# Mutating a nanobody against molybdenum cofactor biosynthesis protein B

Target, bacterial molybdenum cofactor biosynthesis protein B: MGTLQHKSKDPGKLRVAVISVSTTRDLSQDKSGTWIKQQAKKEGHEVVVHHVVTDEIAAIRNMVEHVVTQITPNAILLTGGTGISPRDVTIEAVTPLFTKKLTAFATLFAMLSFEEIDSAALLSRARAGIINSVAVFCMPGSLKACKLACNQLIFPELGHIVTHMSEAP

Starting nanobody, numbered sequentially along its chain: QVQLVESGGGMVQPGGSLRLSCAASGFTFSDYNMSWVRRAPGKGPEWVSYINSDGKSKLYADSVKGRFTISRDNAKNTLYLQMNSLKPEDTALYYCARENNGSLKLPYWGQGTQVTVSS

Folding the sequences together gives this model.
């Protein structure tokens, strides 16, 4: 993010957590998570954590709960485990924690994904929502999917989403 | 009944090292994920590090990564934080925290141990 100037209600710099779901890769092998971290920094944000958790419901849920309660970032970007195989459990682990769903995210991601991979987009279960005061995005683990979600949907709207979450009732 | 007692703090010069310990009692230590949290003068709490119940998954705030190492000894009910290459910015009251697994409530904290890094 070079010299782009905007008037905004948010402070501009947001705190972002990046969590990758993989049983087979560690942090040094996490190309998609590393790209997301680098892109968040380019957008002017601070990455307060980058971590890999295994494809287990309890592991994913406990890490999301920890990040929400102890770190309290503005957003959590999760990648991986969103397909339909038996080991793909990110959606089952995370979506029960949502206090509000961002239902348009899944629709828009599916539309954008369909343009790139046709009917194979059917196999993706990307989701977004809010947990307490934290925006949470679950996207597929491939680098292409992460670029699509982050560049077309998440980062363009993240400041606006965080501003609306912070409004007094 | 949950008790977390931190120790090992003190005064050190920049570049020095300290090892913090946290003695846990009143619960089954090996069932719980644990973390370290610090509170610098005039600031709110800042999460430092996390370790899962079996000790195989560890997480660090970017500000301490490469300098601090979290560990646990489940046989001794003890959590540790090895702090190397200490900086003045690390000056804080350090708390041991038991995570509330399966809950969005704040974790239990100990009383804290003071770490002061100054020349």
């Amino acid at each position: 993010m070079g010299t782009l100037q905007h008037k905004s209600k948010d402070p501009g710099k947001l705190r972002v957590a990046v969590i990758s779901v993989s049983t087979t890769r560690d942090l040094s092998q996490d190309k998609s998570g590393t790209w997301i971290k680098q892109q968040a920094k380019k957008e002017g944000h601070e990455v307060v954590v980058h971590h890999v958790v295994t494809d287990e419901i309890a592991a994913i849920r406990n890490m999301v709960e920890h990040v929400v309660t102890q770190i309290t970032p503005n957003a959590i970007l999760l990648t991986g485990g969103t397909g339909i195989s038996p080991r793909d459990v990110t959606i089952e682990a995370v979506t029960p924690l949502f206090t509000k769903k961002l239902t348009a995210f899944a629709t828009l991601f599916a539309m954008l994904s369909f343009e790139e991979i046709d009917s194979a987009a059917l196999l993706s279960r990307a989701r977004a929502g809010i947990i307490n005061s934290v925006a949470v995005f679950c996207m597929p683990g491939s680098l292409k999917a992460c670029k699509l979600a982050c560049n077309q949907l998440i980062f363009p709207e993240l400041g606006h989403i965080v501003t609306h979450m912070s409004e007094a009732p | 009944q949950v008790q977390l007692v931190e120790s090992g703090g003190g005064m050190v010069q920049p570049g020095g090292s300290l090892r913090l310990s946290c003695a846990a009692s009143g619960f089954t230590f090996s069932d719980y994920n644990m973390s370290w949290v610090r509170r610098a003068p005039g600031k709110g709490p800042e999460w430092v590090s996390y370790i899962n119940s079996d000790g195989k998954s560890k997480l660090y705030a970017d500000s301490v990564k490469g300098r601090f190492t979290i560990s646990r000894d489940n046989a001794k009910n003890t959590l540790y934080l090895q702090m190397n290459s200490l900086k003045p910015e690390d000056t804080a009251l350090y708390y041991c925290a038991r995570e509330n697994n399966g809950s969005l409530k704040l974790p239990y904290w100990g009383q804290g141990t003071q770490v002061t890094v100054s020349s």

All structures and outcomes here are computed predictions, and none has been checked by experiment.

## 1. S57I+N101K+S103R

What happens when the binder gains an isoleucine in CDR2 and two positive charges in CDR3?

Prediction: S57I+N101K+S103R ranks worse than the starting nanobody, which remains the parent sequence. Originally, binder S57 hydrogen-bonds to target H51, binder N101 grazes target N62 and E65, and binder S103 grazes that same glutamate. Isoleucine cannot make the serine's side-chain hydrogen bond, which may contribute. However, the variant cannot be placed reliably on the target, and no single mutation can be blamed.

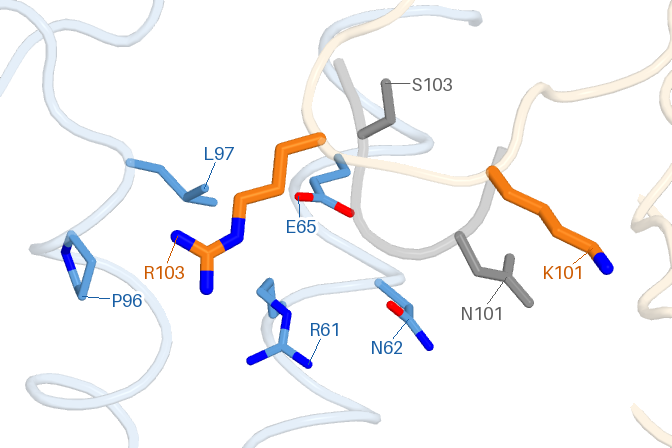
Binder mutations S103R and N101K, with old side chains in gray, new ones in orange, and target R61, N62, E65, P96 and L97 in blue. These views use one predicted model apiece and draw its polar contacts as dashes; the text follows the consensus of the predictions, so the two can differ.

## 2. K58I

How does the binder respond when a CDR2 lysine becomes isoleucine?

Prediction: K58I ranks better and is carried into the parent sequence. A flexible, charged side chain gives way to a branched hydrophobic one, yet both only brush target H51. The contacts do not explain the gain.

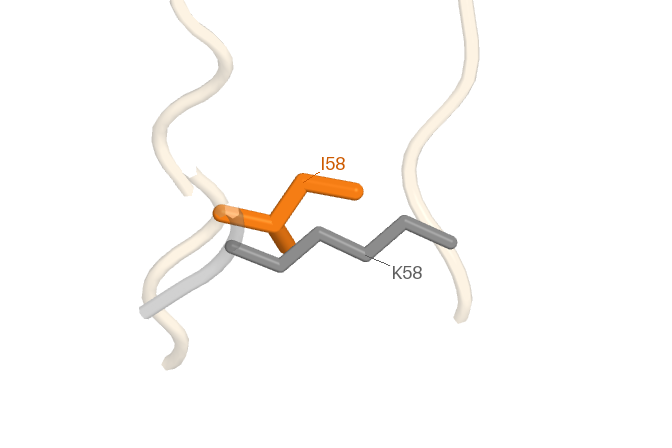
Binder mutation K58I, with no target residue near enough to be drawn.

## 3. N33M+Y50F

What comes of pairing a methionine in CDR1 with a phenylalanine in CDR2?

Prediction: N33M+Y50F ranks far worse, so the parent sequence stays. In the parent, binder N33 lightly touches target N62, while binder Y50 rests against M63 and H66 on a target helix. The variant has no dependable binding pose. It lengthens one side chain and removes the hydroxyl from the other, and either change could be responsible.

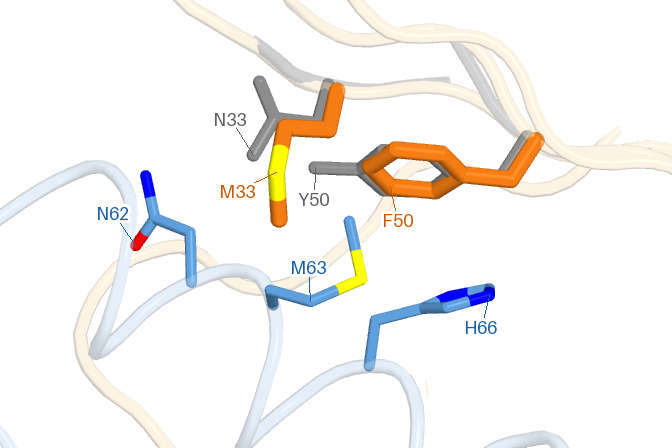
Binder mutations Y50F and N33M beside target N62, M63 and H66.

## 4. Y50W

What if the same CDR2 tyrosine becomes tryptophan?

Prediction: With Y50W, the design ranks far worse, and the mutation is dropped. The tyrosine lies against target M63 and H66, whereas the tryptophan variant finds no convincing position. The larger double ring may fit poorly in this space, suggesting that an aromatic side chain is not enough in itself.

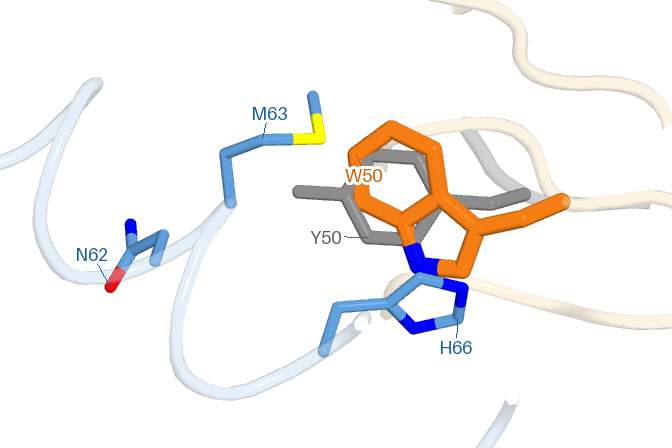
Binder mutation Y50W with target N62, M63 and H66.

## 5. L59F

How does an aromatic ring compare with leucine at binder position 59 in CDR2?

Prediction: L59F ranks worse, and leucine stays. Binder L59 contacts both H51 on a target strand and M63 on the target helix. Phenylalanine is also hydrophobic, but its broad, rigid ring may suit this junction less well. The variant's placement is too uncertain to confirm that.

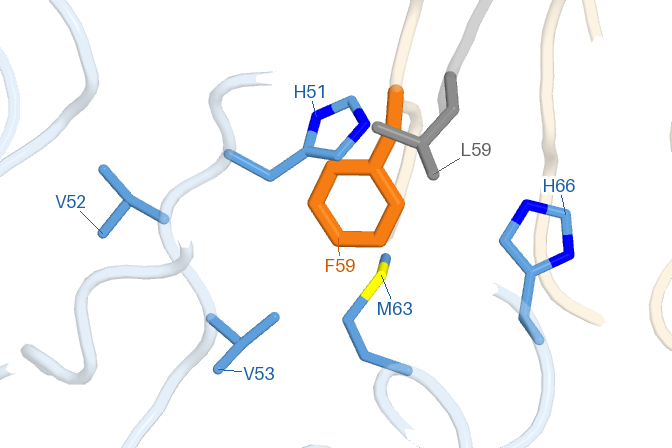
Binder mutation L59F with target H51, V52, V53, M63 and H66.

## 6. G102P+L104A

What follows when a glycine becomes proline and a leucine becomes alanine in CDR3?

Prediction: G102P+L104A ranks far worse than the parent sequence and is set aside. In the parent, the backbone of binder G102 hydrogen-bonds to target E65, and binder L104 nestles among target E65, V68, T69 and I131. No trustworthy pose emerges for the variant. Proline restricts the backbone and lacks an amide hydrogen, while alanine removes most of the leucine's hydrophobic surface. Both are plausible causes, and this variant cannot separate them.

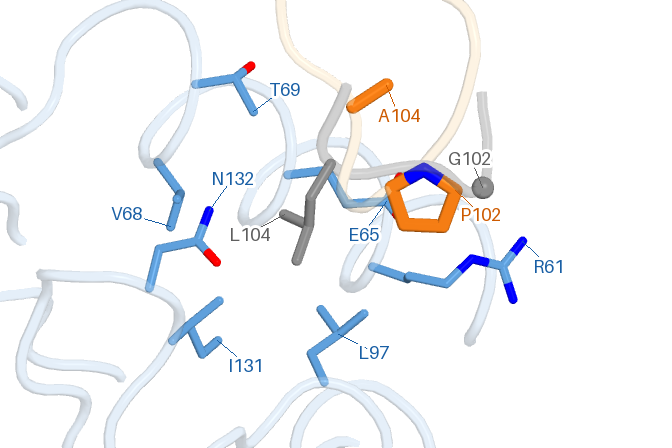
The G102P+L104A variant laid onto the earlier design's pose, with target R61, E65, V68, T69, L97, I131 and N132.

## 7. E99Y

What does tyrosine do in place of the binder's CDR3 glutamate?

Prediction: E99Y ranks better, and this variant becomes the parent sequence. Binder E99 touches and hydrogen-bonds to target H66. Tyrosine keeps both interactions and also lies against target E65 and Q70.

Elsewhere, the backbone of binder N100 gains a hydrogen bond to target E65, binder L104 reaches target L97, and binder P107 meets target T69. In exchange, binder W47 and S57 lose their hydrogen bonds to target H66 and H51, respectively, and binder Y50 loses its packing against target M63. The broader CDR3 contact may outweigh these losses.

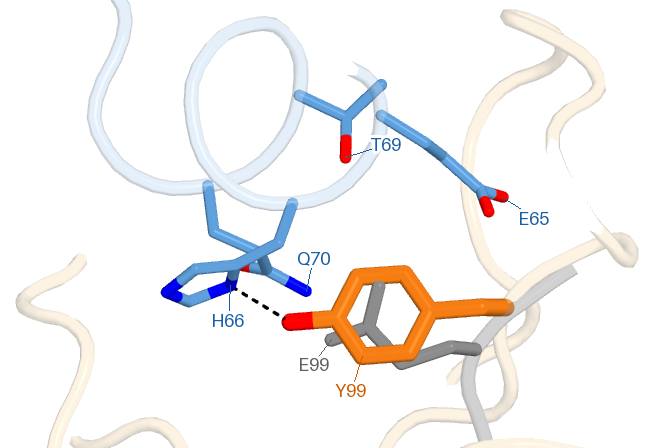
Binder mutation E99Y with target E65, H66, T69 and Q70.

## 8. N33L

What is the effect of leucine at binder position 33 in CDR1?

Prediction: N33L ranks far worse and is not kept. The asparagine only skims target N62, yet the leucine variant cannot be positioned with confidence. So light a contact hardly explains the drop, though a bulkier hydrophobic side chain might crowd this polar spot or disturb the neighboring loops.

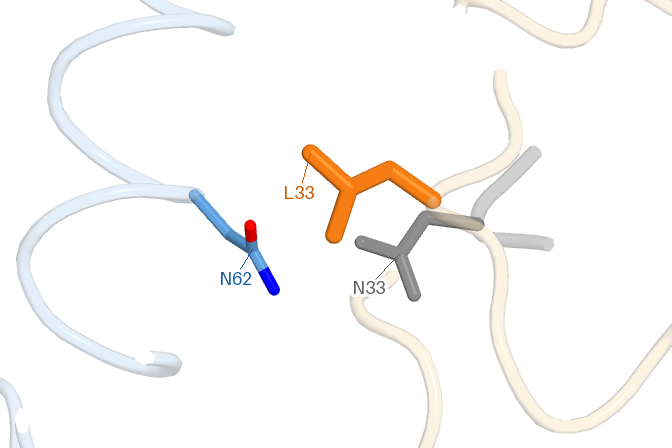
Binder mutation N33L next to target N62.

## 9. N52S+L106R

How does the design fare with a serine in CDR2 and an arginine in CDR3?

Prediction: N52S+L106R ranks better, and both mutations enter the parent sequence. Neither position makes a consistent contact with the target before or after, so the contacts offer no explanation. An indirect effect on loop shape is possible, but neither mutation can be credited alone.

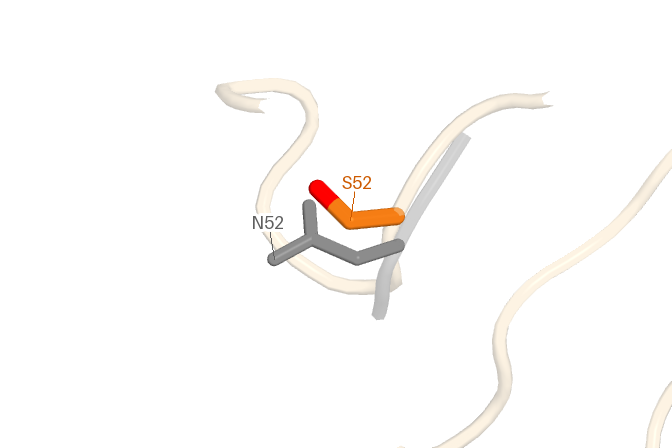
Binder mutation N52S, with no target residue close enough to show.

## 10. I58K

What happens if binder position 58 returns to lysine?

Prediction: I58K ranks about the same, so the parent sequence retains isoleucine. Neither residue now holds a lasting contact with the target. The earlier advantage of isoleucine may have depended on the surrounding sequence, which has since changed.

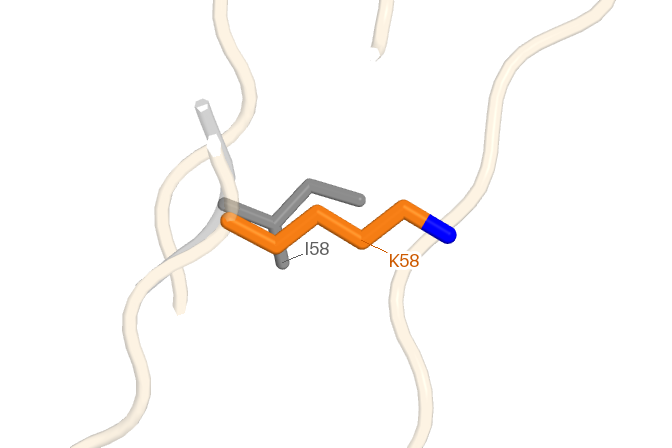
Binder mutation I58K, with no target residue within drawing range.

## 11. K105T

How does threonine compare with lysine at binder position 105 in CDR3?

Prediction: K105T leaves the ranking essentially unchanged and is not adopted. Either side chain makes only glancing contact with target T69, which suggests that the lysine's length and charge matter little here.

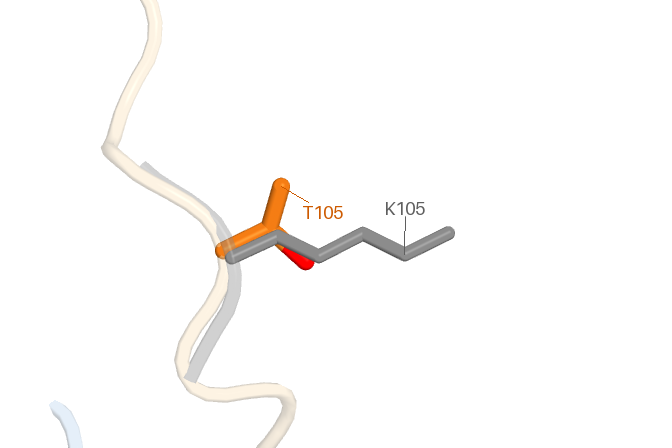
Binder mutation K105T, with no target residue near enough to appear.

## 12. S103T

What does an extra methyl group do at binder position 103 in CDR3?

Prediction: S103T ranks about level with the parent sequence, which keeps its serine. Both small hydroxyl-bearing residues just brush target E65, so the methyl group appears to be tolerated without adding a useful contact.

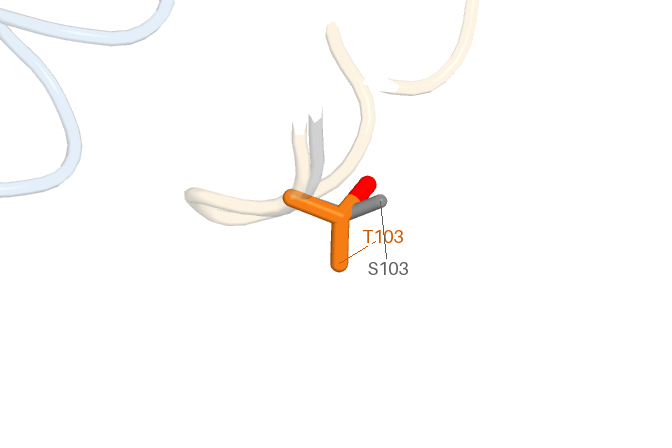
Binder mutation S103T, with no target residue close enough to include.

## 13. G102Y

What if the glycine at binder position 102 in CDR3 becomes tyrosine?

Prediction: G102Y ranks worse, and glycine is retained. The tyrosine preserves the backbone hydrogen bond to target E65, lies against target R61, N62 and E65, and hydrogen-bonds to target N62. New hydrogen bonds also link binder N33 to target N62 and the backbone of binder N101 to target E65. Meanwhile, binder L104 trades its packing against target V68 for E65, and binder W47 loses its packing against target Q70.

The added contacts do not yield a better design. The lost packing may matter more, or the loop may favor glycine's flexibility, which would also fit the outcome of G102P+L104A.

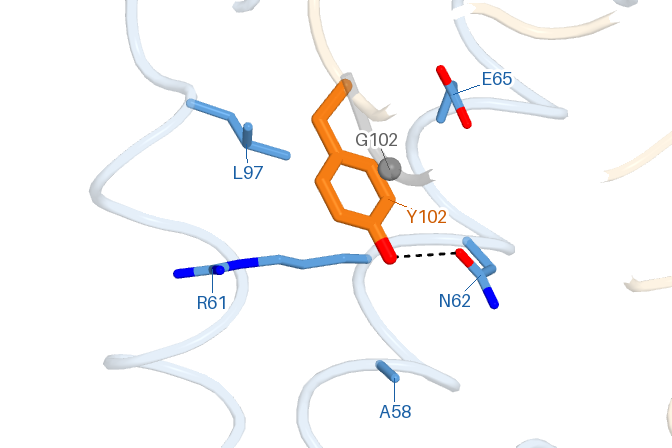
Binder mutation G102Y with target A58, R61, N62, E65 and L97.

## 14. N100F

How does phenylalanine fare at binder position 100 in CDR3?

Prediction: The N100F variant ranks worse, leaving the parent sequence as it is. The hydrogen bond to target E65 comes from the backbone and survives the swap, but the ring adds no packing of its own. Binder L104 also loses its contact with target L97, so the extra bulk may shift the loop without offering anything in return.

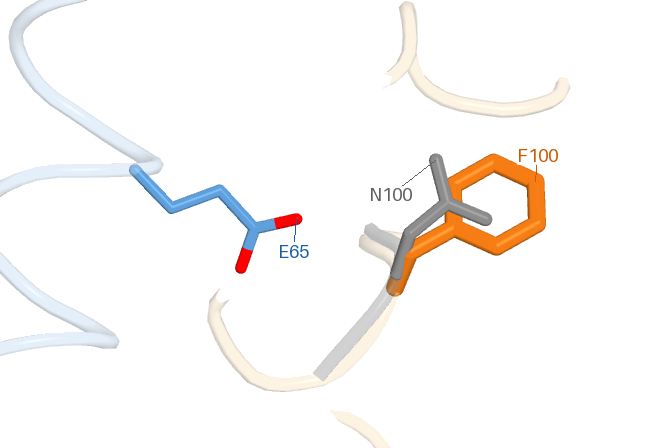
Binder mutation N100F beside target E65.

## 15. N33P+Y99E+K105R

What results from a proline in CDR1, together with a restored glutamate and a new arginine in CDR3?

Prediction: N33P+Y99E+K105R ranks better and becomes the parent sequence. Binder P33 sits against target N62, which the asparagine only grazed. Binder E99 gives up the tyrosine's contact with target E65 but touches and hydrogen-bonds to both target H66 and Q70. Binder R105, like the lysine, scarcely meets target T69.

Binder Y50 regains its packing against target M63, and binder S57 its hydrogen bond to target H51. Binder N100 now rests against target E65 but loses its backbone hydrogen bond there. Also lost are the hydrogen bond from binder S35 to target Q70 and the packing of binder P107 against target T69.

Compact proline may fit where leucine and methionine extend too far. Because the mutations arrive together, however, the gain cannot be assigned to any one of them.

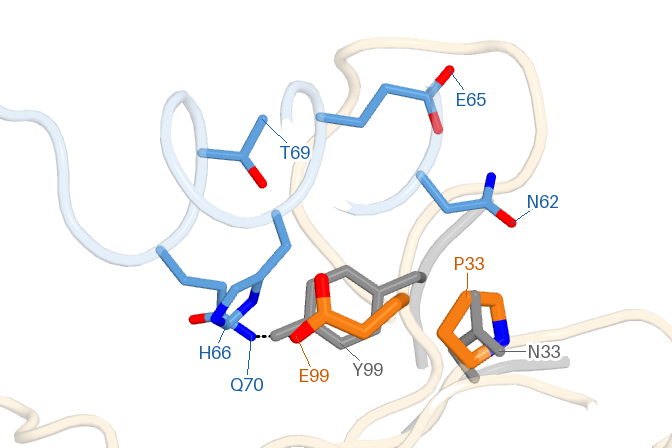
Binder mutations Y99E and N33P with target N62, E65, H66, T69 and Q70.

## The resulting design

Best sequence overall: QVQLVESGGGMVQPGGSLRLSCAASGFTFSDYPMSWVRRAPGKGPEWVSYISSDGKSILYADSVKGRFTISRDNAKNTLYLQMNSLKPEDTALYYCARENNGSLRRPYWGQGTQVTVSS

This design carries N33P+N52S+K58I+K105R+L106R. It ranks far better than the starting nanobody, and its interface is predicted with confidence.

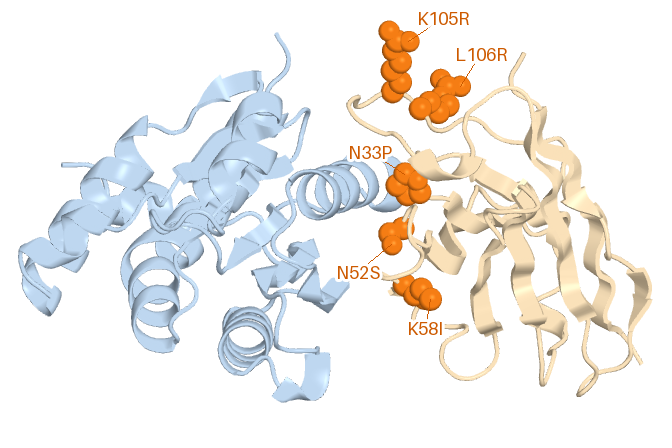
The whole final complex, with the target in pale blue, the binder in pale orange, and side chains that differ from the start as orange spheres.

## What does this target want from a binder?

The predictions favor a binder that covers the target's helical face from R61 to I71 and reaches the neighboring strand at H51.

In CDR2, they favor tyrosine at binder position 50, against target M63 and H66, and leucine at 59, against target H51 and M63. Binder S57 supplies a hydrogen bond to target H51, while the framework's aromatic W47 covers target H66 and I71.

In CDR3, they favor glycine at 102 and a hydrophobic leucine at 104, set among target E65, V68, T69 and I131. In the final model, the backbones of binder G102 and S103 hydrogen-bond to target E65, binder N101 hydrogen-bonds to target R61 and N62, and binder P107 lies against target Q70. Binder position 99 accepts glutamate or tyrosine, both of which hydrogen-bond to target H66. In CDR1, a compact proline or asparagine at 33 suits the space beside target N62.

The predictions disfavor added bulk in the form of N33L, Y50W, L59F, N100F or G102Y, as well as the combinations S57I+N101K+S103R, N33M+Y50F and G102P+L104A. They leave more freedom at binder positions 52, 58, 105 and 106, which have little or no contact with the target.